# Tuning a helical minibinder against an RNA polymerase sigma factor

The starting design was a 67-residue minibinder of three helices, which rested mainly on its first and third. Its target was an RNA polymerase sigma factor from the Terrabacteria group, possibly just one domain of it. All structures and binding changes described here were computed, and none was measured.

Target sequence: MGEEQPGSPASRDRVRFTTLWDDFGGRVFAYACRHVDHHTAQEVVSETFLVAWRRLPEVPDEALPWLLVVARNTMSNHRRTDRRRDALTEKMARIEQVAGSAPGADITVTDRAEVLAALAALTSTEREALLLTAWDGLSAAEAARVVGCSVPAMHVRLFRARRRMRTEAATESTTSTPLRVVPQPRSIR

Starting design: MSDMDSFVDFLAEFAGASPEELARYEEEAVDYVRNHGDDGDDEESRERRRYNRRVVVFFEIMSALDA

Structure prediction before any mutation:
Amino acid sequence: MGEEQPGSPASRDRVRFTTLWDDFGGRVFAYACRHVDHHTAQEVVSETFLVAWRRLPEVPDEALPWLLVVARNTMSNHRRTDRRRDALTEKMARIEQVAGSAPGADITVTDRAEVLAALAALTSTEREALLLTAWDGLSAAEAARVVGCSVPAMHVRLFRARRRMRTEAATESTTSTPLRVVPQPRSIR
Amino acid sequence: MSDMDSFVDFLAEFAGASPEELARYEEEAVDYVRNHGDDGDDEESRERRRYNRRVVVFFEIMSALDA
């Protein structure tokens, strides 16, 4: 009644599901918040993890990309009545509005505006590709699966995103000498 | 390549980074900005400061977007 045998199928399923939730629940929520409002994002997370529970044997060891595919499909169902790209655009505009109010102590208004402008210059498709790889930690192949495009198409999106960011930044950089402010190996480790 | 090019390349090299790696990258950039703001006026030093400020700001923006 109140106890399961250690190592039973039900006990293993519950432990694995709890681990998935603890590891990825917040990351799925953050991803959803980039696309839908906060209330809808809570529903998306709940629905995503219900799917994960029902299909637990199908959840791979590399679970995050799989979970984000489910979340995106879930959000597509919700978006039939809502405009899907408004959430991210609205958040970026709000961040820009408060940029001069309370930045970090070591960050100027110019630093924040510069990065926001570079991100704002991207198309929605390019920005999503960049954030899936650079923030969510997905490979290009995994990101392609999440957005439903081919791997070559994802590489084109990432190439275009990088080029567009570089073009935006070129108006703010001295270009007489190639500059390599790349972390040295020992600074990485 | 330009110093924005280095920041863009950094974002591209983030693919597959774990949450622990992202936290470490953020911490390293914050430490650099905090501790090396006055390291000198040569072009390499200025570019390194700009690079690390952009990294810090990227994490601040992403955290704000995720909230």

On the binder's helix 1, D5 and D9 formed salt bridges with target R166, while V8 and L11 lay against target M165. Helix 2 made only sparse contact. On helix 3, R53 and R54 paired with target D111 and E114, V57 and I61 covered a hydrophobic patch around target V115, and F58 and M62 met target L131 and W135.

## 1. V33A

With V33A, the target was predicted to be bound less well than by the starting design. The valine had given helix 2 a contact with D106 in a target loop, and alanine may have been too short to keep it. The mutant could not be placed reliably, so that remained an inference. Valine stayed.

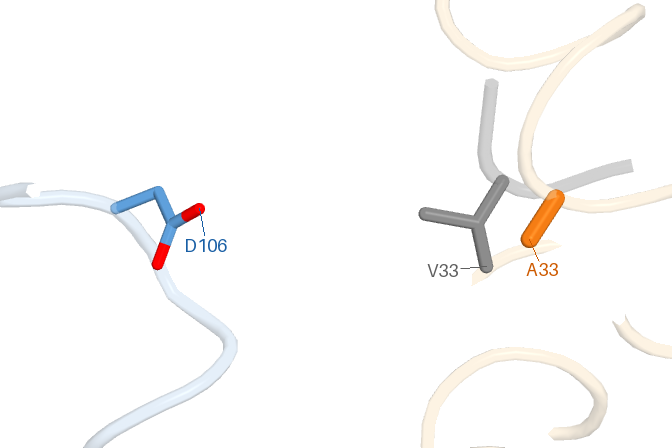
The V33A site beside target D106, with the old side chain in gray, the new one in orange and target residues in blue. The close-ups each come from a single predicted structure, whose polar contacts are dashed; the text counts only contacts that most of the models share.

## 2. I61V

I61V seemed to hurt predicted binding. From helix 3, the isoleucine had reached target I95, V115 and L116. The mutant's position on the target was uncertain, but one carbon fewer probably left this greasy patch less well covered. The starting design remained the working design.

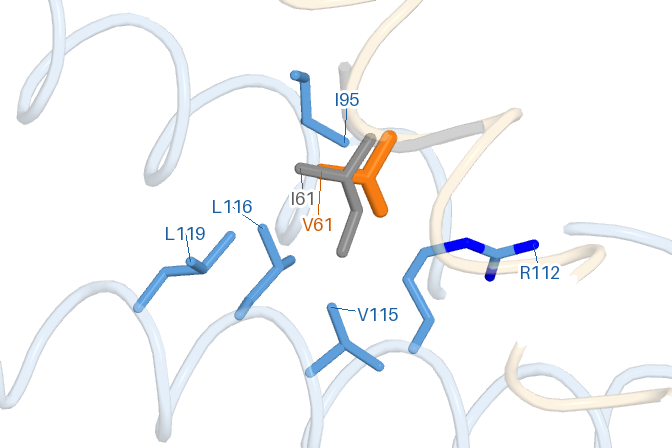
I61V among target I95, R112, V115, L116 and L119.

## 3. A12E

The A12E mutant performed better in the prediction than the working design. Alanine on helix 1 had simply rested against target R162. Glutamate kept that contact and added a salt bridge to the arginine, the likely source of the gain, while binder M4 picked up a contact with target E114. A12E was carried forward.

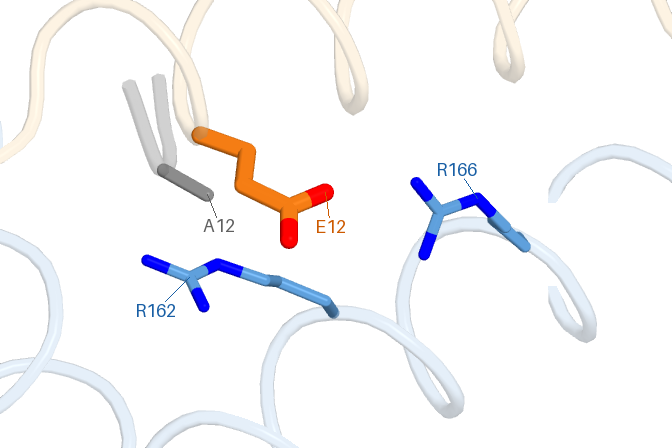
A12E with target R162 and R166.

## 4. A15L

The computed effect of A15L on binding was strongly unfavorable. This alanine, in the loop after helix 1, sat against target T133. No dependable arrangement emerged for the mutant, though a bulky leucine could plausibly have pushed the loop away from the target. The mutation was dropped.

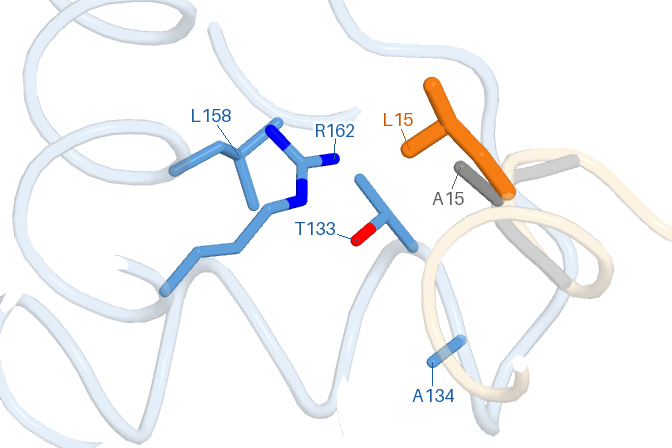
A15L near target T133, A134, L158 and R162.

## 5. V57A

V57A moved predicted binding upward. The valine on helix 3 had touched target I107, D111, R112 and V115, and alanine kept only the last two. However, binder F58 now reached target V115, and binder I61 reached target R112. A smaller side chain apparently let the helix settle more closely, and V57A joined A12E in the working design.

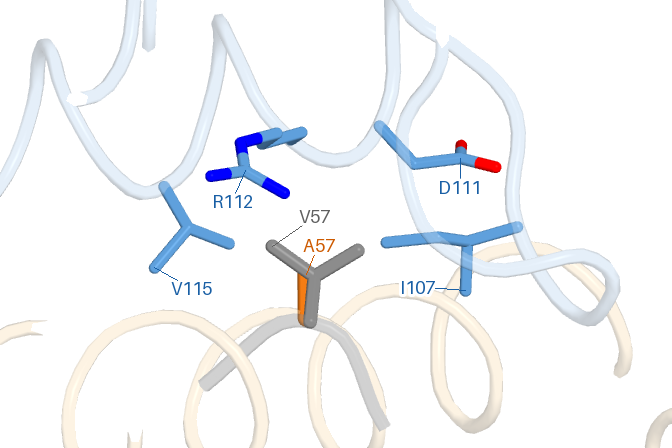
V57A facing target I107, D111, R112 and V115.

## 6. V8Y

After V8Y, the target was expected to be held less well than by the working design. Valine on helix 1 had nestled among target R162, M165 and R166. Tyrosine exchanged the R162 contact for target A118 and made a hydrogen bond to the M165 backbone. Those additions presumably did not make up for the fit of the compact valine, which was retained.

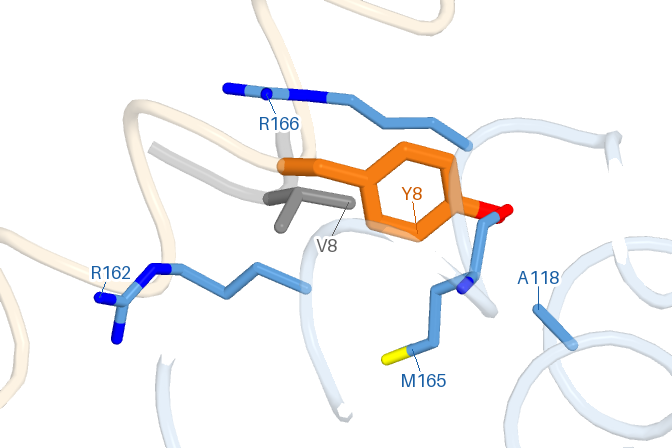
V8Y with target A118, R162, M165 and R166.

## 7. A15S

A15S looked neutral for predicted binding. Serine preserved the loop's contact with target T133, although binder A64 and L65 lost touch with target I95 and L88. Taken with the leucine result, this suggested that size mattered more here than polarity. The working design kept alanine.

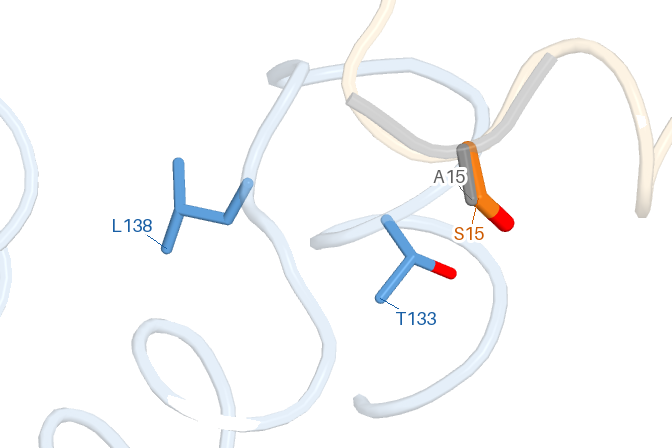
A15S beside target T133 and L138.

## 8. L22I

Against the target, the modelled L22I mutant fared worse than the working design. Leucine on helix 2 had only grazed target A134 and W135, and isoleucine similarly brushed W135 and G137. Elsewhere, target T133 lost both its contact with binder A15 and its backbone hydrogen bond to binder G16. Binder F58 traded target L131 for A134, and binder D66 gained target W135. Branching nearer the backbone may have disturbed the neighboring loop, and leucine stayed.

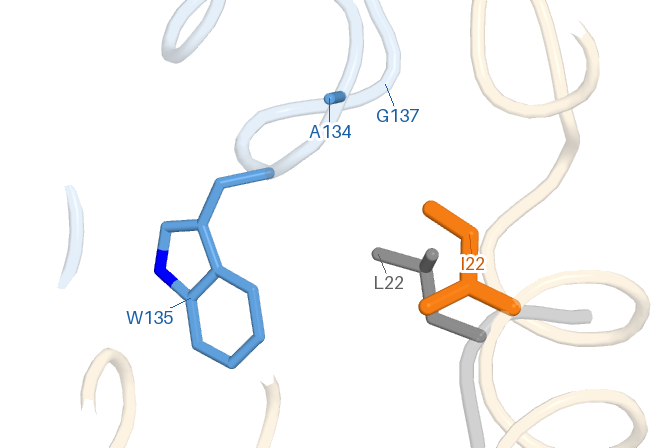
L22I near target A134, W135 and G137.

## 9. D66N

D66N had essentially no computed effect on binding. At the end of helix 3, asparagine lay against target A30 as aspartate had, although the binder shifted and its F58 left target V115. The negative charge seemed dispensable, but the mutation was not adopted.

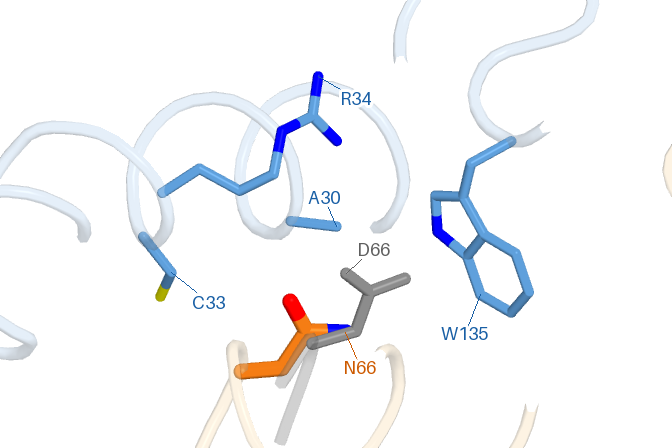
D66N with target A30, C33, R34 and W135.

## 10. E47D

E47D left predicted binding about level. Neither acid at this helix 3 position held a lasting contact with the target, which probably explained the indifference. Binder A64 lost its contact with target I95 at no apparent cost, and the working design was unchanged.

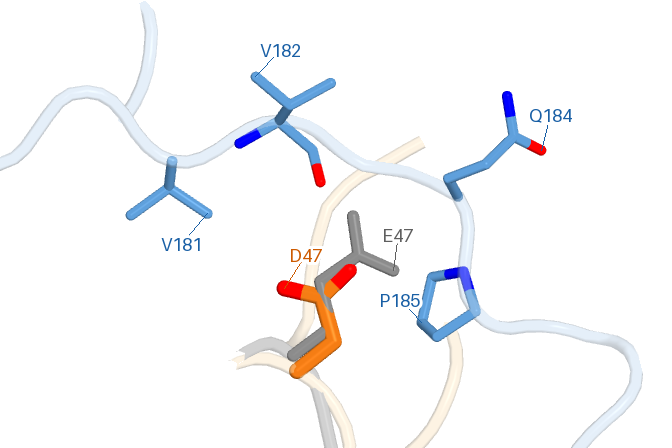
E47D shown with target V181, V182, Q184 and P185.

## 11. D9Y

With D9Y, the target was predicted to be bound far less well. Aspartate on helix 1 had formed a salt bridge with target R166, whereas tyrosine scarcely reached the arginine, and the binder shifted on the target. That charge pair had likely helped anchor the helix, a job a neutral ring could not take over. Aspartate was kept.

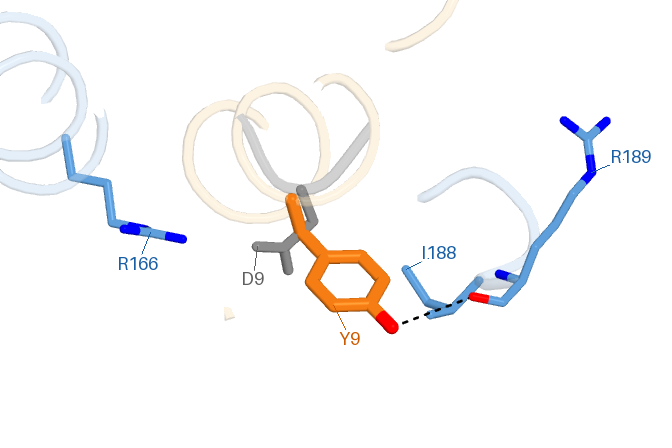
D9Y with target R166, I188 and R189.

## 12. R54A

R54A appeared to make little difference to modelled binding. Arginine on helix 3 had bridged to target E114 and leaned on V115; alanine lost the bridge and only skimmed the valine. Binder F58, A64 and L65 also shed contacts, while binder L22 gained one with target W135. The contacts did not explain why these losses cost so little. Arginine remained.

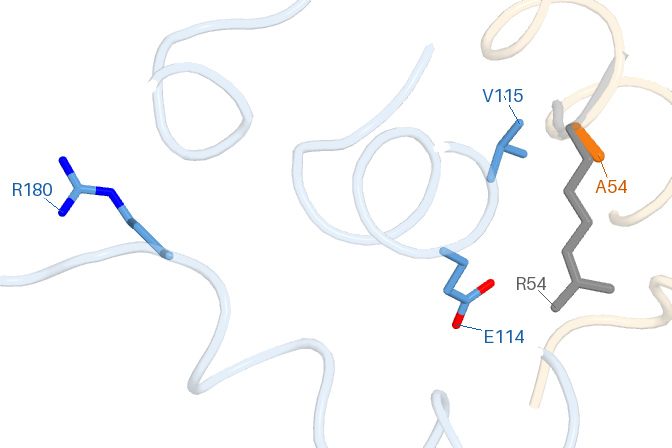
R54A with target E114, V115 and R180.

## 13. E12D

The E12D mutant did worse in the prediction than the working design. Aspartate still touched target R162 and formed the salt bridge, but binder A15 and G16 lost their hold on target T133, and binder A64 left target I95. The shorter acid may have kept its partner only by drawing the adjacent loop out of place. Glutamate stayed.

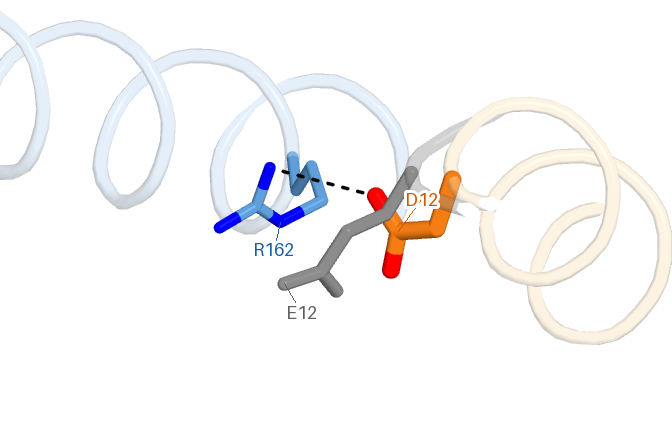
E12D opposite target R162.

## 14. M62L

The predicted effect of M62L on binding was sharply unfavorable. Both side chains on helix 3 met target L131 and W135, so the contacts alone gave no explanation. Flexible, unbranched methionine may have followed that surface in a way leucine could not. The mutation was set aside.

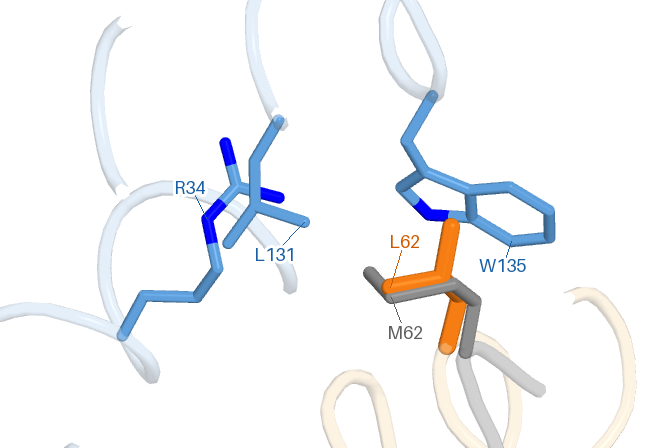
M62L with target R34, L131 and W135.

## 15. A57F

A57F sent computed binding steeply downward. Alanine had sat against target R112 and V115, and the phenylalanine mutant had no trustworthy placement. Since even valine had done less well than alanine, the ring most likely crowded the space between helix 3 and the target. Alanine was retained.

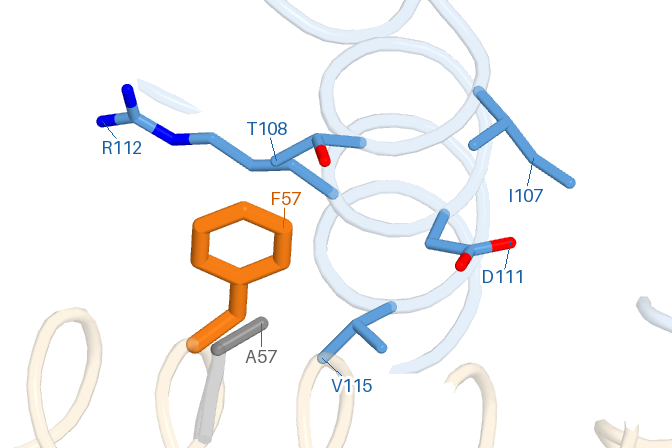
A57F facing target I107, T108, D111, R112 and V115.

## 16. F14S

Following F14S, the target was expected to be bound better than by the working design. Phenylalanine at the end of helix 1 had pressed against target A134, while serine only brushed T133 and A134. The binder shifted, bringing its L22 onto target W135 and taking its F58 off target V115. Removing the ring perhaps allowed a better overall seating, and F14S was kept.

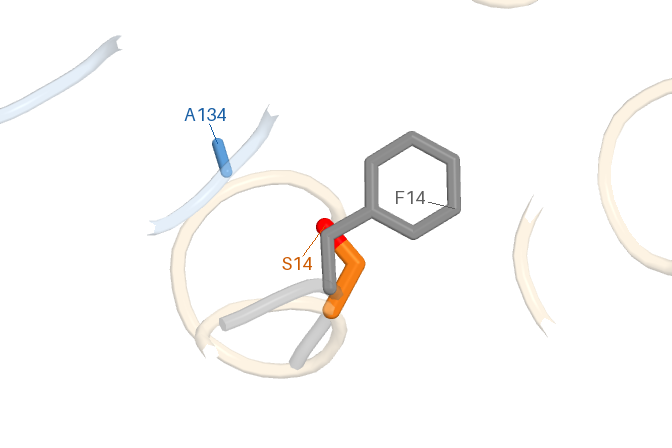
F14S beside target A134.

## The resulting design

The best design was A12E/F14S/V57A. It was predicted to bind far better than the start, and its interface was modelled with confidence.

Final sequence: MSDMDSFVDFLEESAGASPEELARYEEEAVDYVRNHGDDGDDEESRERRRYNRRVVAFFEIMSALDA

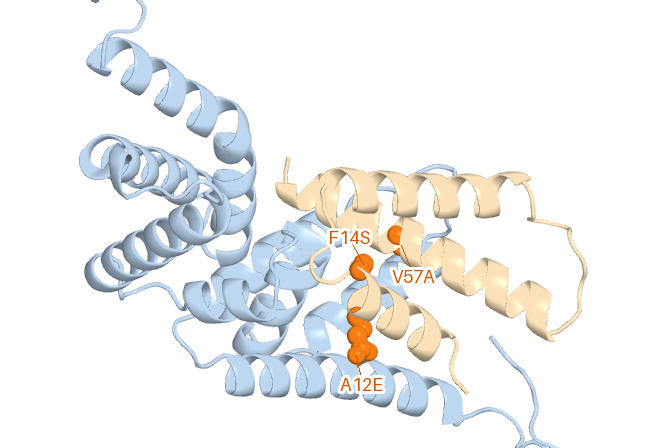
The whole final complex, with the target in pale blue, the binder in pale orange and the A12E/F14S/V57A side chains as orange spheres.

## What this target wants from a binder

Along binder helix 1, the predictions favored acids facing the target's arginines: aspartate at position 9 for target R166, and glutamate, with its longer reach than aspartate, at 12 for target R162. Compact valine suited position 8 better than tyrosine. Small residues were preferred at 14 and 15, where the binder's loop approached target T133 and formed a backbone hydrogen bond through G16.

On helix 3, they favored alanine at 57 against target V115, isoleucine at 61 over target V115 and L116, and methionine at 62 against target L131 and W135. Helix 2 did best with leucine at 22 and valine at 33. Binder positions 47, 54 and 66 tolerated the substitutions tried.

The changes to avoid most, by these predictions, were added bulk at 15 or 57, an aromatic in place of the acid at 9, and the seemingly conservative exchange of methionine for leucine at 62.